Engineer: What surface does this nanobody cover on Immunity protein 8, from Bacteroidota?

The target sequence, possibly one domain of the protein: MEDFELWLEFENVDYSGSDVENEFCNIQVDLPDGRHYGINVWTYKFLNSAILQDEKSGNNLNGLYLPSPDLFVRELTRDCIEKVIADILRHGDIENVLNPSVIL

The starting nanobody: EVQLLESGGGEVQPGGSLRLSCAASGFTFRYYIMSWYRQAPGKQREWVSIIFARGVTYYAESVKGRFTISRDNAKNTLYLQMSSLRAEDTAVYYCARVRNWFLEPEDESVIDYWGQGTLVTVKP

The two are predicted to dock like this:
């Protein structure tokens, strides 16, 4: 099941000047059978930025922990996200690969 | 501790305007999708508007063109500018932080934290 449509938040805003390897974004995946998924995506490098921000602000016990995103990727580009979602769907349904606590 | 504190509610004449604010603390506000909901007396709570972390906005059909959601990430504050107010807009308005399921606002399970609400009364 590799036939899907993507909405990418970064395509709907001024993304110029962004470091695609150090960013966060929301996406939506729409499947042909009518299922759709809102997915919070971070890059690997953005995790470190988020930890440092919590340390500075004192949030989450001064960065001792943080609530995770749904998905980590190397970069936030359409090409990367398309390949990642296609690979996830090849292994099964999105809800079986991503954090189950999102499916309550 | 995550806190969402709404303000700016009150009484207004039909056709009037109000601006609601929601002060956020205990989390990094700019990373999160934020939304407004409202609940009129005796009715189910309903979605009003949503703003994504990067500023993309959507509105319920009943408020489109009259309400404007915005955010100030430097002040950790969410806003709802309401204009052309009608009696049917009378409700308690809630600030809400959206969890990971941002595209089904009618399903309140997408919300992990709620504010206490602020009352807006549009006089008959």
């Amino acid at each position: 099941m590799e036939d899907f449509e993507l909405w990418l938040e970064f395509e709907n805003v001024d993304y110029s000047g962004s470091d695609v390897e150090n960013e966060f974004c929301n996406i939506q995946v729409d499947l042909p059978d009518g299922r759709h998924y809102g997915i919070n995506v971070w890059t690997y490098k953005f995790l470190n930025s988020a930890i440092l921000q919590d340390e500075k602000s004192g949030n989450n016990l001064n960065g001792l922990y943080l609530p995770s995103p749904d998905l980590f990727v190397r970069e936030l580009t359409r090409d990367c996200i398309e390949k990642v979602i296609a690979d996830i769907l090849r292994h099964g349904d999105i809800e079986n690969v991503l954090n189950p606590s999102v499916i309550l | 501790e995550v806190q969402l504190l709404e303000s700016g509610g009150g009484e207004v004449q039909p056709g009037g305007s109000l601006r609601l604010s929601c002060a956020a603390s205990g989390f990094t506000f700019r990373y999160y999708i934020m939304s407004w909901y409202r609940q009129a007396p005796g009715k189910q709570r309903e979605w009003v508007s949503i703003i994504f972390a990067r500023g993309v906005t959507y509105y319920a059909e009943s408020v489109k063109g009259r309400f404007t959601i915005s955010r100030d990430n430097a002040k950790n504050t969410l806003y709802l500018q309401m204009s052309s107010l009608r009696a049917e807009d009378t409700a308690v308005y809630y600030c809400a932080r959206v969890r990971n399921w941002f595209l089904e606002p009618e399903d309140e399970s997408v919300i992990d934290y709620w504010g206490q609400g602020t009352l807006v009364t549009v006089k008959p």

Analyst: It covers a patch of strands with neighbouring helices and loops. The binder's CDR1 lies against target Phe24, Phe46 and Ala50, its CDR2 around target Trp7, Glu9 and Asn26, and its CDR3 along target His36 to Gly38. Numbering is sequential along each chain, not an antibody scheme. All structures and binding changes here are a model's predictions, not measurements. Each trial mutates the template, meaning the best design so far.

Engineer: After Phe27→Tyr/Leu103→Val/Glu104→Lys, how well does the nanobody bind?

Analyst: Probably less well than before. In the template, Glu104 in CDR3 packs against and hydrogen-bonds to target His36, while the other two residues only graze the target. Reversing that charge may be the cost, but the variant has no reliable pose to confirm it.

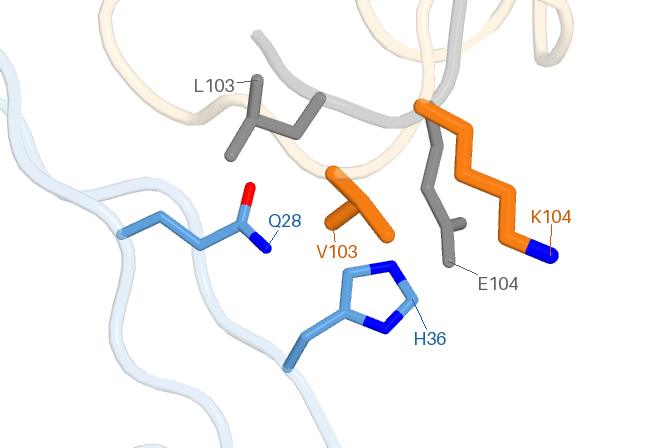
Leu103→Val/Glu104→Lys laid onto the template's pose near target Gln28 and His36, with old side chains gray, new ones orange and target residues blue. Only one of the repeated predictions is pictured each time, with dashes for its possible hydrogen bonds; only those that persist from model to model count as bonds in the text.

Engineer: What does Val56→Arg/Phe102→Leu do to complex formation?

Analyst: It is predicted to be strongly disfavoured. Val56 in CDR2 rests on target Trp7 and Asn12, whereas Phe102 in CDR3 makes only glancing contact. A long, charged arginine may not fit where valine sits, though the variant cannot be placed with confidence and neither mutation is tested alone.

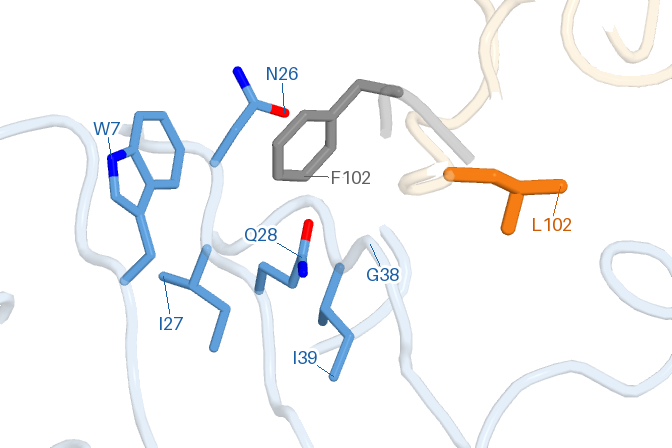
Phe102→Leu laid onto the template's pose near target Gln28, Gly38 and Ile39.

Engineer: Is binding worse or better with Arg30→Phe/Ala53→Leu?

Analyst: Better, by prediction, and this becomes the template. In CDR1, Arg30 hardly reaches the target, but Phe30 packs against its Phe24, Phe46, Ala50 and Gln53. In CDR2, Leu53 keeps alanine's backbone hydrogen bond to target Glu9 and extends beyond Phe24 to Cys25, Asn26 and Asn40. Binder Tyr31 meanwhile trades the two target phenylalanines for Trp42. Both mutations plausibly help by burying more surface around target Phe24.

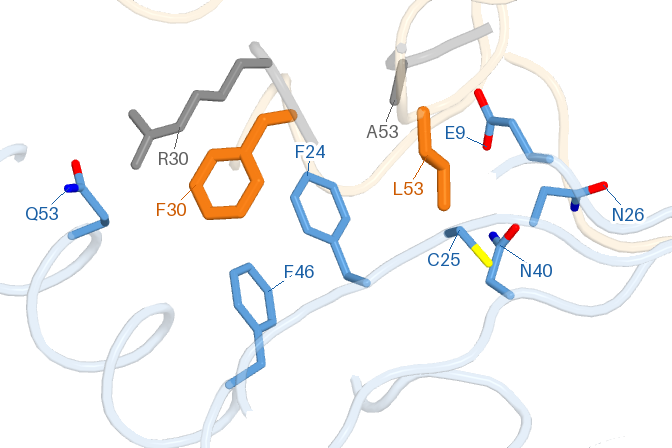
Arg30→Phe/Ala53→Leu with target Phe24, Asn26, Asn40 and Phe46.

Engineer: Is Gly55→Pro/Leu103→Ile bad news for binding?

Analyst: Yes, the prediction is very bad news, with no dependable pose. The backbone of binder Gly55 hydrogen-bonds to target Glu9, while Leu103 only brushes target His36. Proline has no amide hydrogen and restricts the backbone, so it may disrupt this CDR2 turn.

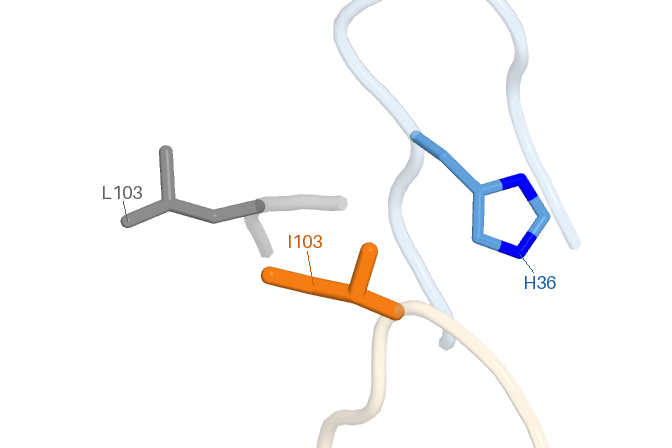
Leu103→Ile laid onto the template's pose beside target His36.

Engineer: Would Arg54→Glu/Glu104→Leu outcompete the template?

Analyst: No, it is expected to lose badly. Binder Arg54 forms a salt bridge with target Glu23 and lies against Glu9, Val13, Phe24 and Cys25; binder Glu104 has no steady contact in this template. No convincing pose emerges, but a glutamate placed near two target glutamates would likely be repelled.

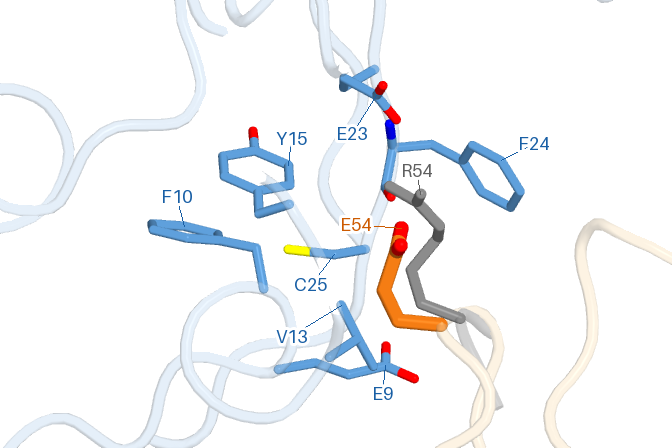
Arg54→Glu laid onto the template's pose near target Glu9, Val13 and Glu23.

Engineer: How well does it bind after Ile33→Ala/Leu53→Ala?

Analyst: Probably far less well. Ile33 in CDR1 and Leu53 both cover target Asn26. Cutting both to methyl groups presumably leaves that strand poorly packed, although the variant's placement is too uncertain to show it.

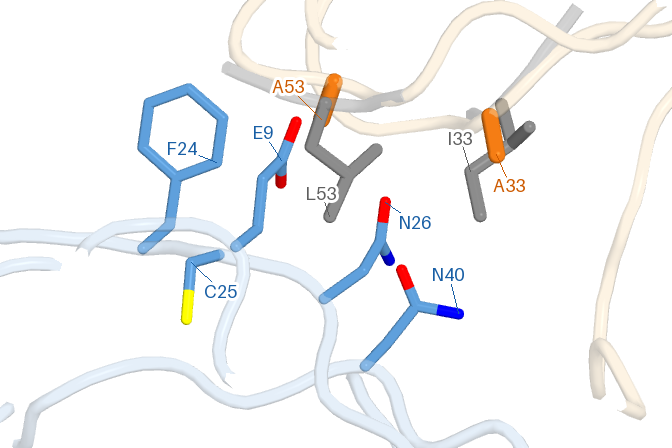
Ile33→Ala/Leu53→Ala with target Phe24, Asn26 and Asn40.

Engineer: How does Val56→Thr/Phe102→Ser affect complex formation?

Analyst: It is predicted to be heavily disfavoured. Thr56 keeps valine's contacts with target Trp7 and Glu9 but loses Asn12. Ser102 exchanges aromatic packing on target Tyr37 for a backbone hydrogen bond to Gly38, and some CDR1 contacts also go. Both mutations make a nonpolar side chain polar, and the new bond apparently cannot repay the lost packing.

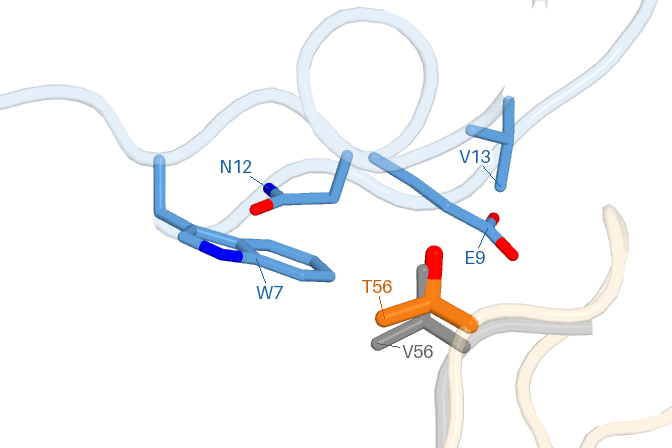
Val56→Thr with target Trp7, Glu9 and Asn12.

Engineer: Is binding worse or better with Leu53→Gly/Arg54→Tyr?

Analyst: Neither; predicted binding is about the same, so the template stays. Gly53 gives up leucine's packing. Tyr54 replaces the salt bridge to target Glu23 with a hydrogen bond and spreads over Glu9, Val13, Tyr15 and Phe24. The ring may compensate for the missing leucine, since a neutral result can hide opposing effects.

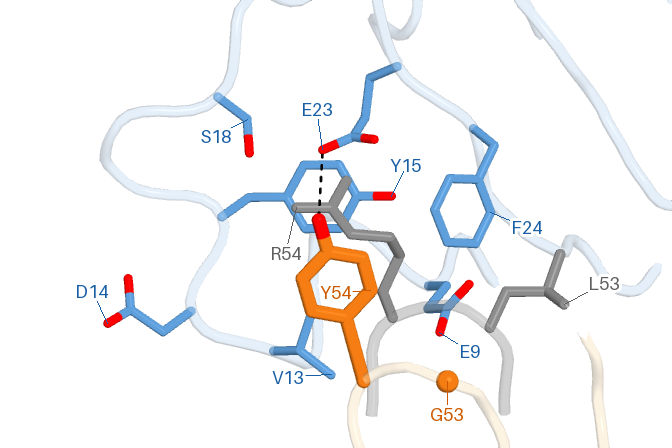
Leu53→Gly/Arg54→Tyr with target Val13, Tyr15, Glu23 and Phe24.

Engineer: Is Trp101→Thr/Phe102→Tyr bad news?

Analyst: Neither good nor bad in the model, and it is not kept. Both original CDR3 rings lean on target Tyr37. Thr101 lets go, while Tyr102 maintains the contact, which suggests that the tryptophan is dispensable with an aromatic neighbour in place.

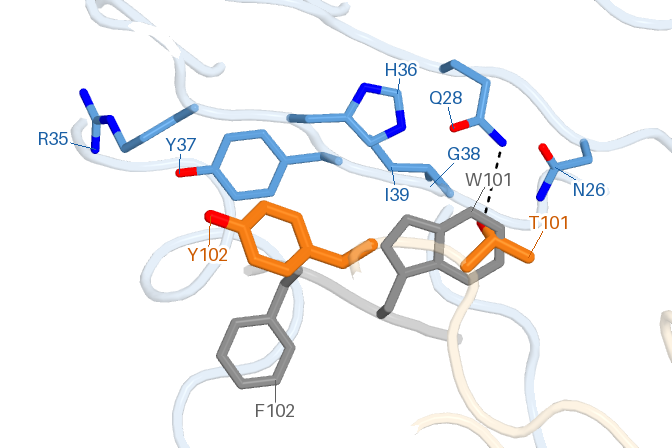
Trp101→Thr/Phe102→Tyr near target Tyr37 and Gly38, with the old binder laid onto the new pose.

Engineer: Would Phe30→Arg/Leu53→Ser beat the template to the target?

Analyst: No, it is predicted to lose by a wide margin. Arg30 abandons the ring's packing and merely skims target Phe24. Ser53 gains a hydrogen bond to target Asn26 but loses leucine's packing on Cys25, Asn26 and Asn40, and the pose shifts. A polar bond seems a poor substitute for covering this surface.

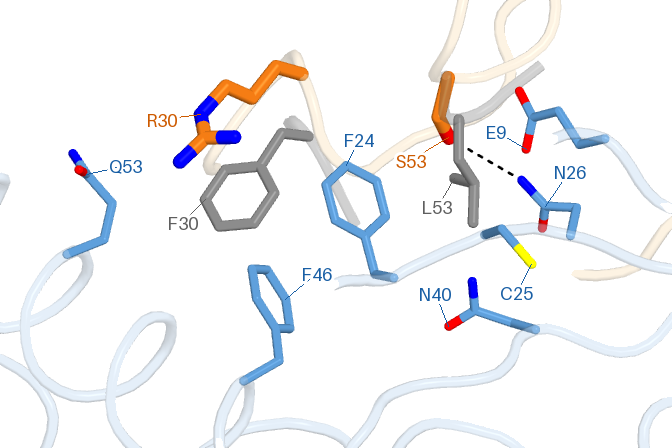
Phe30→Arg/Leu53→Ser with target Phe24, Asn26 and Phe46.

Engineer: After Tyr32→Phe/Phe102→Trp, how well does it bind?

Analyst: Probably about as well as before, leaving the template unchanged. Either ring at binder position 32 scarcely meets target Pro67. Trp102 rests on target Gly38 where phenylalanine rests on Tyr37, so this position appears to accept different aromatics.

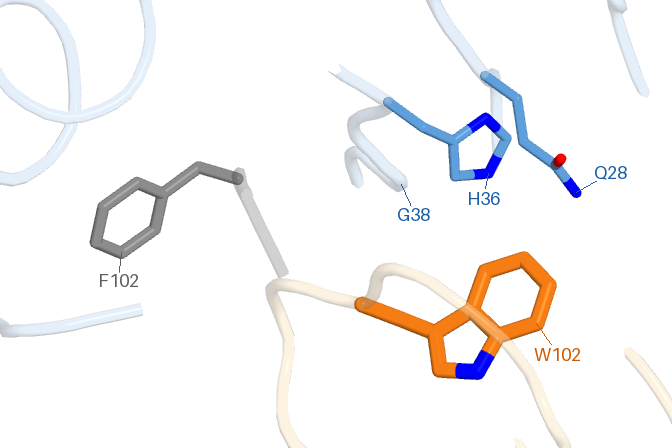
Phe102→Trp near target Gln28, His36 and Gly38, with the old binder laid onto the new pose.

Engineer: What is the forecast for complex formation with Arg54→Ile/Tyr58→Lys?

Analyst: It is predicted to be favoured, and both mutations enter the template. Ile54 loses the salt bridge to target Glu23 and the hydrogen bond to Phe24, but keeps the backbone bond to Glu9 and arginine's packing partners, adding Phe10. Lys58 gives up tyrosine's packing and hydrogen bond with target Trp7. The likeliest reading is that nonpolar packing at position 54 matters more than positive charge, though the two mutations are not separated.

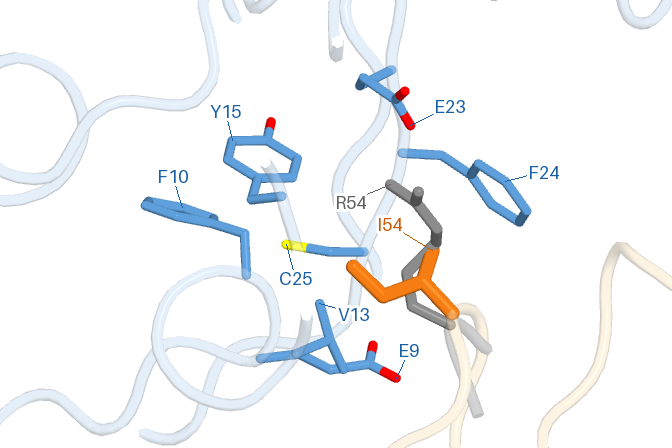
Arg54→Ile with target Phe10, Val13, Glu23 and Phe24.

Engineer: Worse or better with Leu53→Thr/Leu103→Ile?

Analyst: Much worse, as computed. Thr53 adds hydrogen bonds to target Glu9 and Asn26, but retains only Phe24 of leucine's packing partners. Ile103 swaps packing on target Tyr37 for a backbone bond to His36. Again, extra hydrogen bonds seem not to offset lost packing.

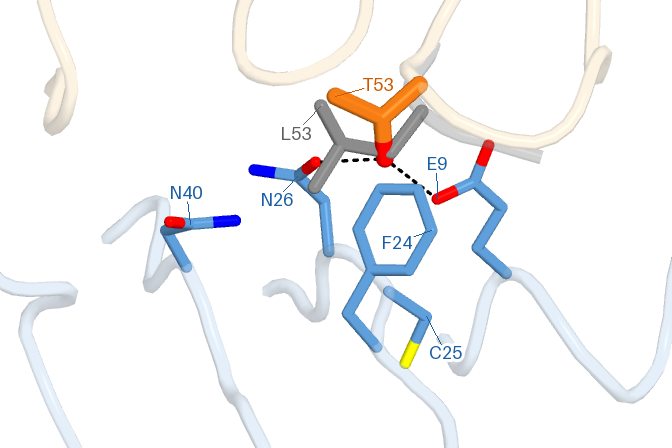
Leu53→Thr with target Glu9, Phe24 and Asn26.

Engineer: Does Ile54→Arg/Val56→Thr/Phe102→Ser spell trouble for binding?

Analyst: Yes, predicted binding is weaker. Arg54 recovers the salt bridge to target Glu23 but loses Phe10. Thr56 keeps valine's contacts and adds a hydrogen bond to target Glu9, while Ser102 loses the packing and backbone bond at target Gly38. Thr56 and Ser102 also appear together in an earlier losing trial, so arginine cannot be singled out.

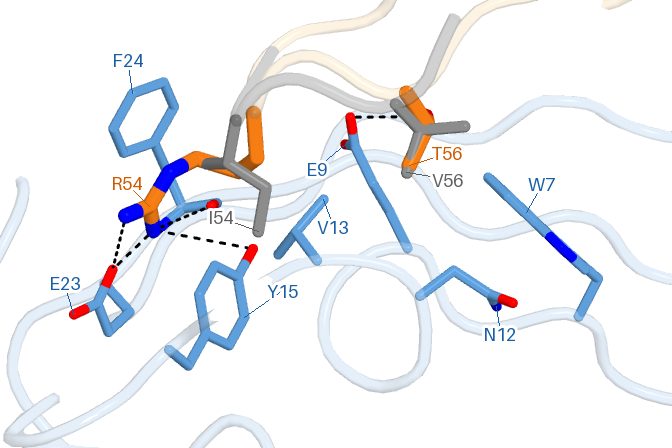
Ile54→Arg/Val56→Thr with target Trp7, Glu9 and Glu23.

Engineer: Would Phe30→Arg/Leu53→Ala/Trp101→Phe outcompete the template?

Analyst: No, it is expected to fall far behind. Phe101 reaches target Tyr37, Ile39, Asp70, Ile94 and Glu95, where tryptophan in this template rests on Asn99. But Arg30 makes only faint contact in place of the ring's packing, and Ala53 packs against target Phe24 alone. Broader CDR3 contact apparently cannot rescue those losses.

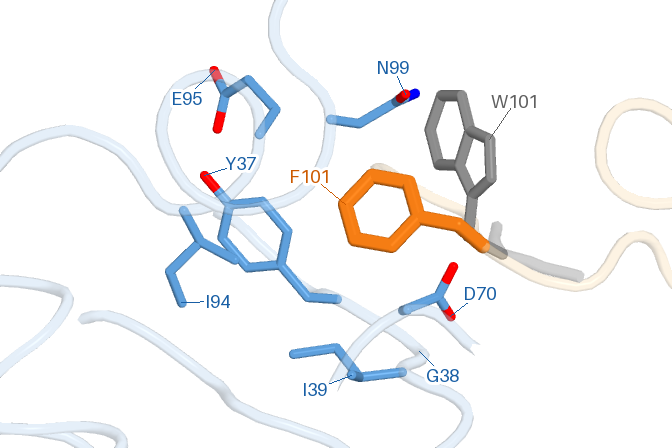
Trp101→Phe with target Tyr37, Ile39, Ile94 and Glu95.

Engineer: How well does it bind with Phe30→His/Leu53→Tyr/Asn100→Glu?

Analyst: Probably much less well. His30 keeps target Phe24 and hydrogen-bonds to Gln53, but leaves Phe46 and Ala50. Tyr53 meets the same residues as leucine, so its contacts explain little. Glu100, like asparagine, hardly engages the target, though it brings negative charge near target Asp70. Any of the three could contribute.

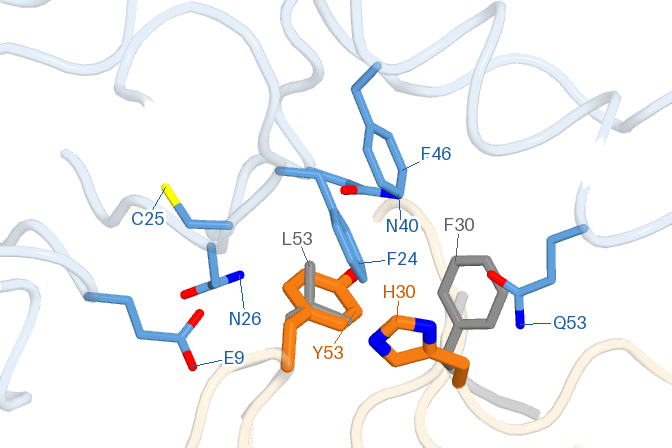
Phe30→His/Leu53→Tyr with target Phe24, Asn26, Phe46 and Gln53.

Engineer: What happens to complex formation with Phe30→Arg/Tyr31→Phe/Val56→Ala?

Analyst: It is predicted to be favoured, making this the template. Arg30 trades the ring's packing for a hydrogen bond to target Gln53. Phe31 loses tyrosine's hydrogen bond to target Asp54 and its contacts with Leu66 and Pro67, but covers Phe24 and Phe46 as well as Trp42 and Ala50. Ala56 loses target Asn12 while holding Trp7 and Glu9. With no hydroxyl to accommodate, Phe31 may take over the aromatic patch better than tyrosine does in the losing Arg30 variants, though no trial isolates it.

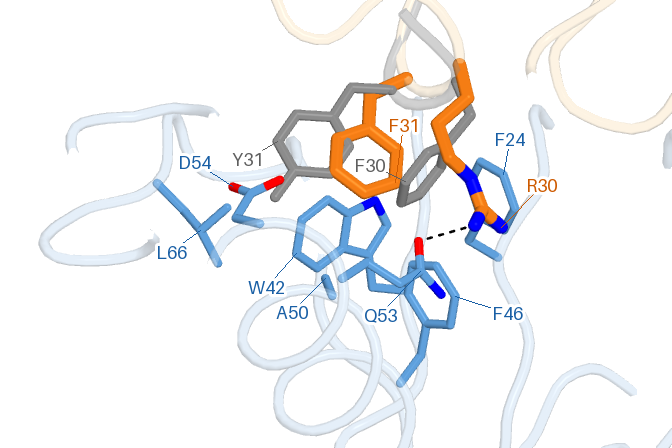
Phe30→Arg/Tyr31→Phe with target Phe24, Trp42, Phe46 and Gln53.

Engineer: Is binding worse or better with Ile33→Trp/Gly55→Met?

Analyst: Far worse in the prediction, with no trustworthy pose. Binder Ile33 sits against target Asn26, and Gly55 bonds through its backbone to target Glu9. Tryptophan may crowd the strand, and methionine may strain a turn suited to glycine.

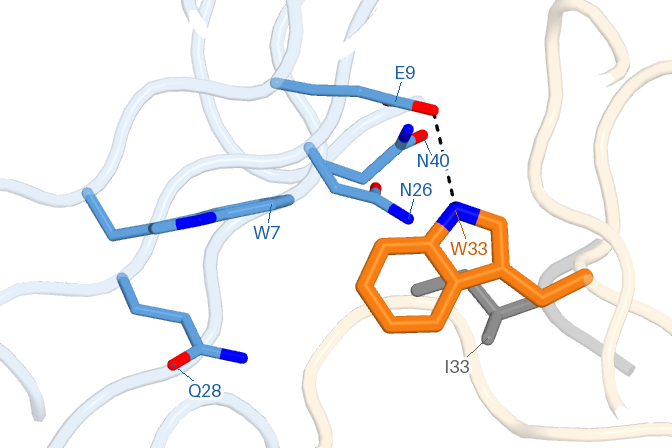
Ile33→Trp with target Trp7, Asn26 and Gln28.

Engineer: Is Phe31→Tyr/Leu53→Ala bad news for binding?

Analyst: Yes, a large loss is predicted. Tyr31 stays on target Phe24, Trp42 and Phe46 but loses Ala50. Ala53 gains a backbone bond to target Asn26 while surrendering packing on Cys25, Asn26 and Asn40. A hydroxyl in the nonpolar patch and the gap left by leucine may both hurt.

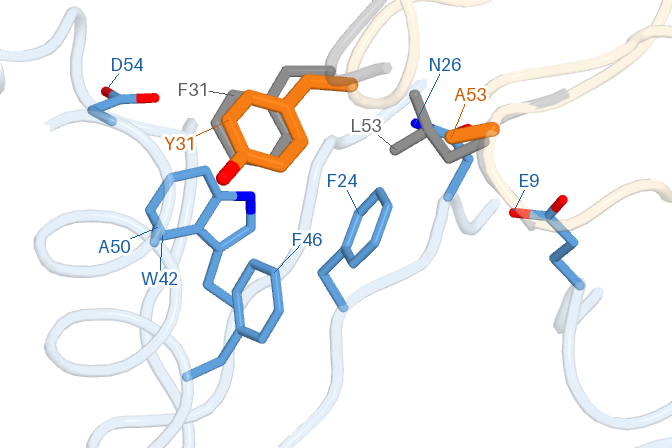
Phe31→Tyr/Leu53→Ala with target Phe24, Asn26, Trp42 and Ala50.

Engineer: Which design comes out best overall?

Analyst: The current template, which differs from the start by Tyr31→Phe/Ala53→Leu/Arg54→Ile/Val56→Ala/Tyr58→Lys, with position 30 back at arginine. It is predicted to bind far better than the start, and its modelled interface is confident.

Its sequence: EVQLLESGGGEVQPGGSLRLSCAASGFTFRFYIMSWYRQAPGKQREWVSIIFLIGATKYAESVKGRFTISRDNAKNTLYLQMSSLRAEDTAVYYCARVRNWFLEPEDESVIDYWGQGTLVTVKP

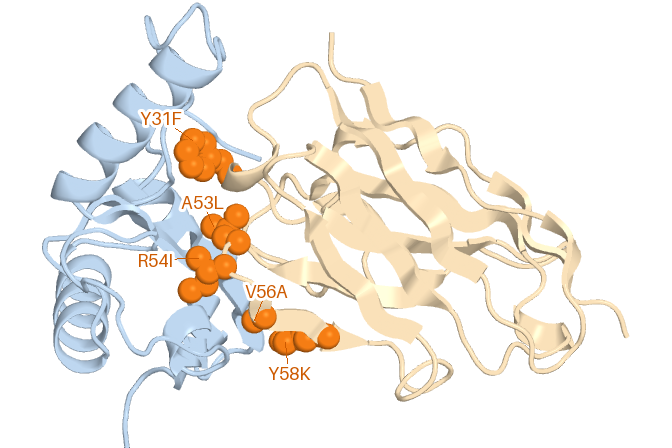
The whole final complex, target pale blue and binder pale orange, with side chains that differ from the start as orange spheres.

Engineer: What does this target want from a binder?

Analyst: The predictions favour nonpolar packing around target Phe24, supplied by CDR1 and CDR2. That means a phenylalanine at binder position 31 or 30 reaching target Phe46 and Ala50, leucine at 53 reaching target Asn26 and Asn40, and isoleucine at 54 against target Phe10 and Val13. They also favour keeping the CDR2 backbone bonded to target Glu9, with glycine at 55 and a small nonpolar residue at 56. Binder Ile33 and the unmutated Phe52 complete the packing on target Asn26. CDR3 looks more tolerant, though every variant that holds level or improves has an aromatic at 102.

Because the mutations come in groups, the warnings are inferences. The predictions argue against an acid at binder position 54, a much larger or smaller residue at 33, replacing Gly55, arginine at 56, and small polar side chains that trade packing for hydrogen bonds at 53 or 102.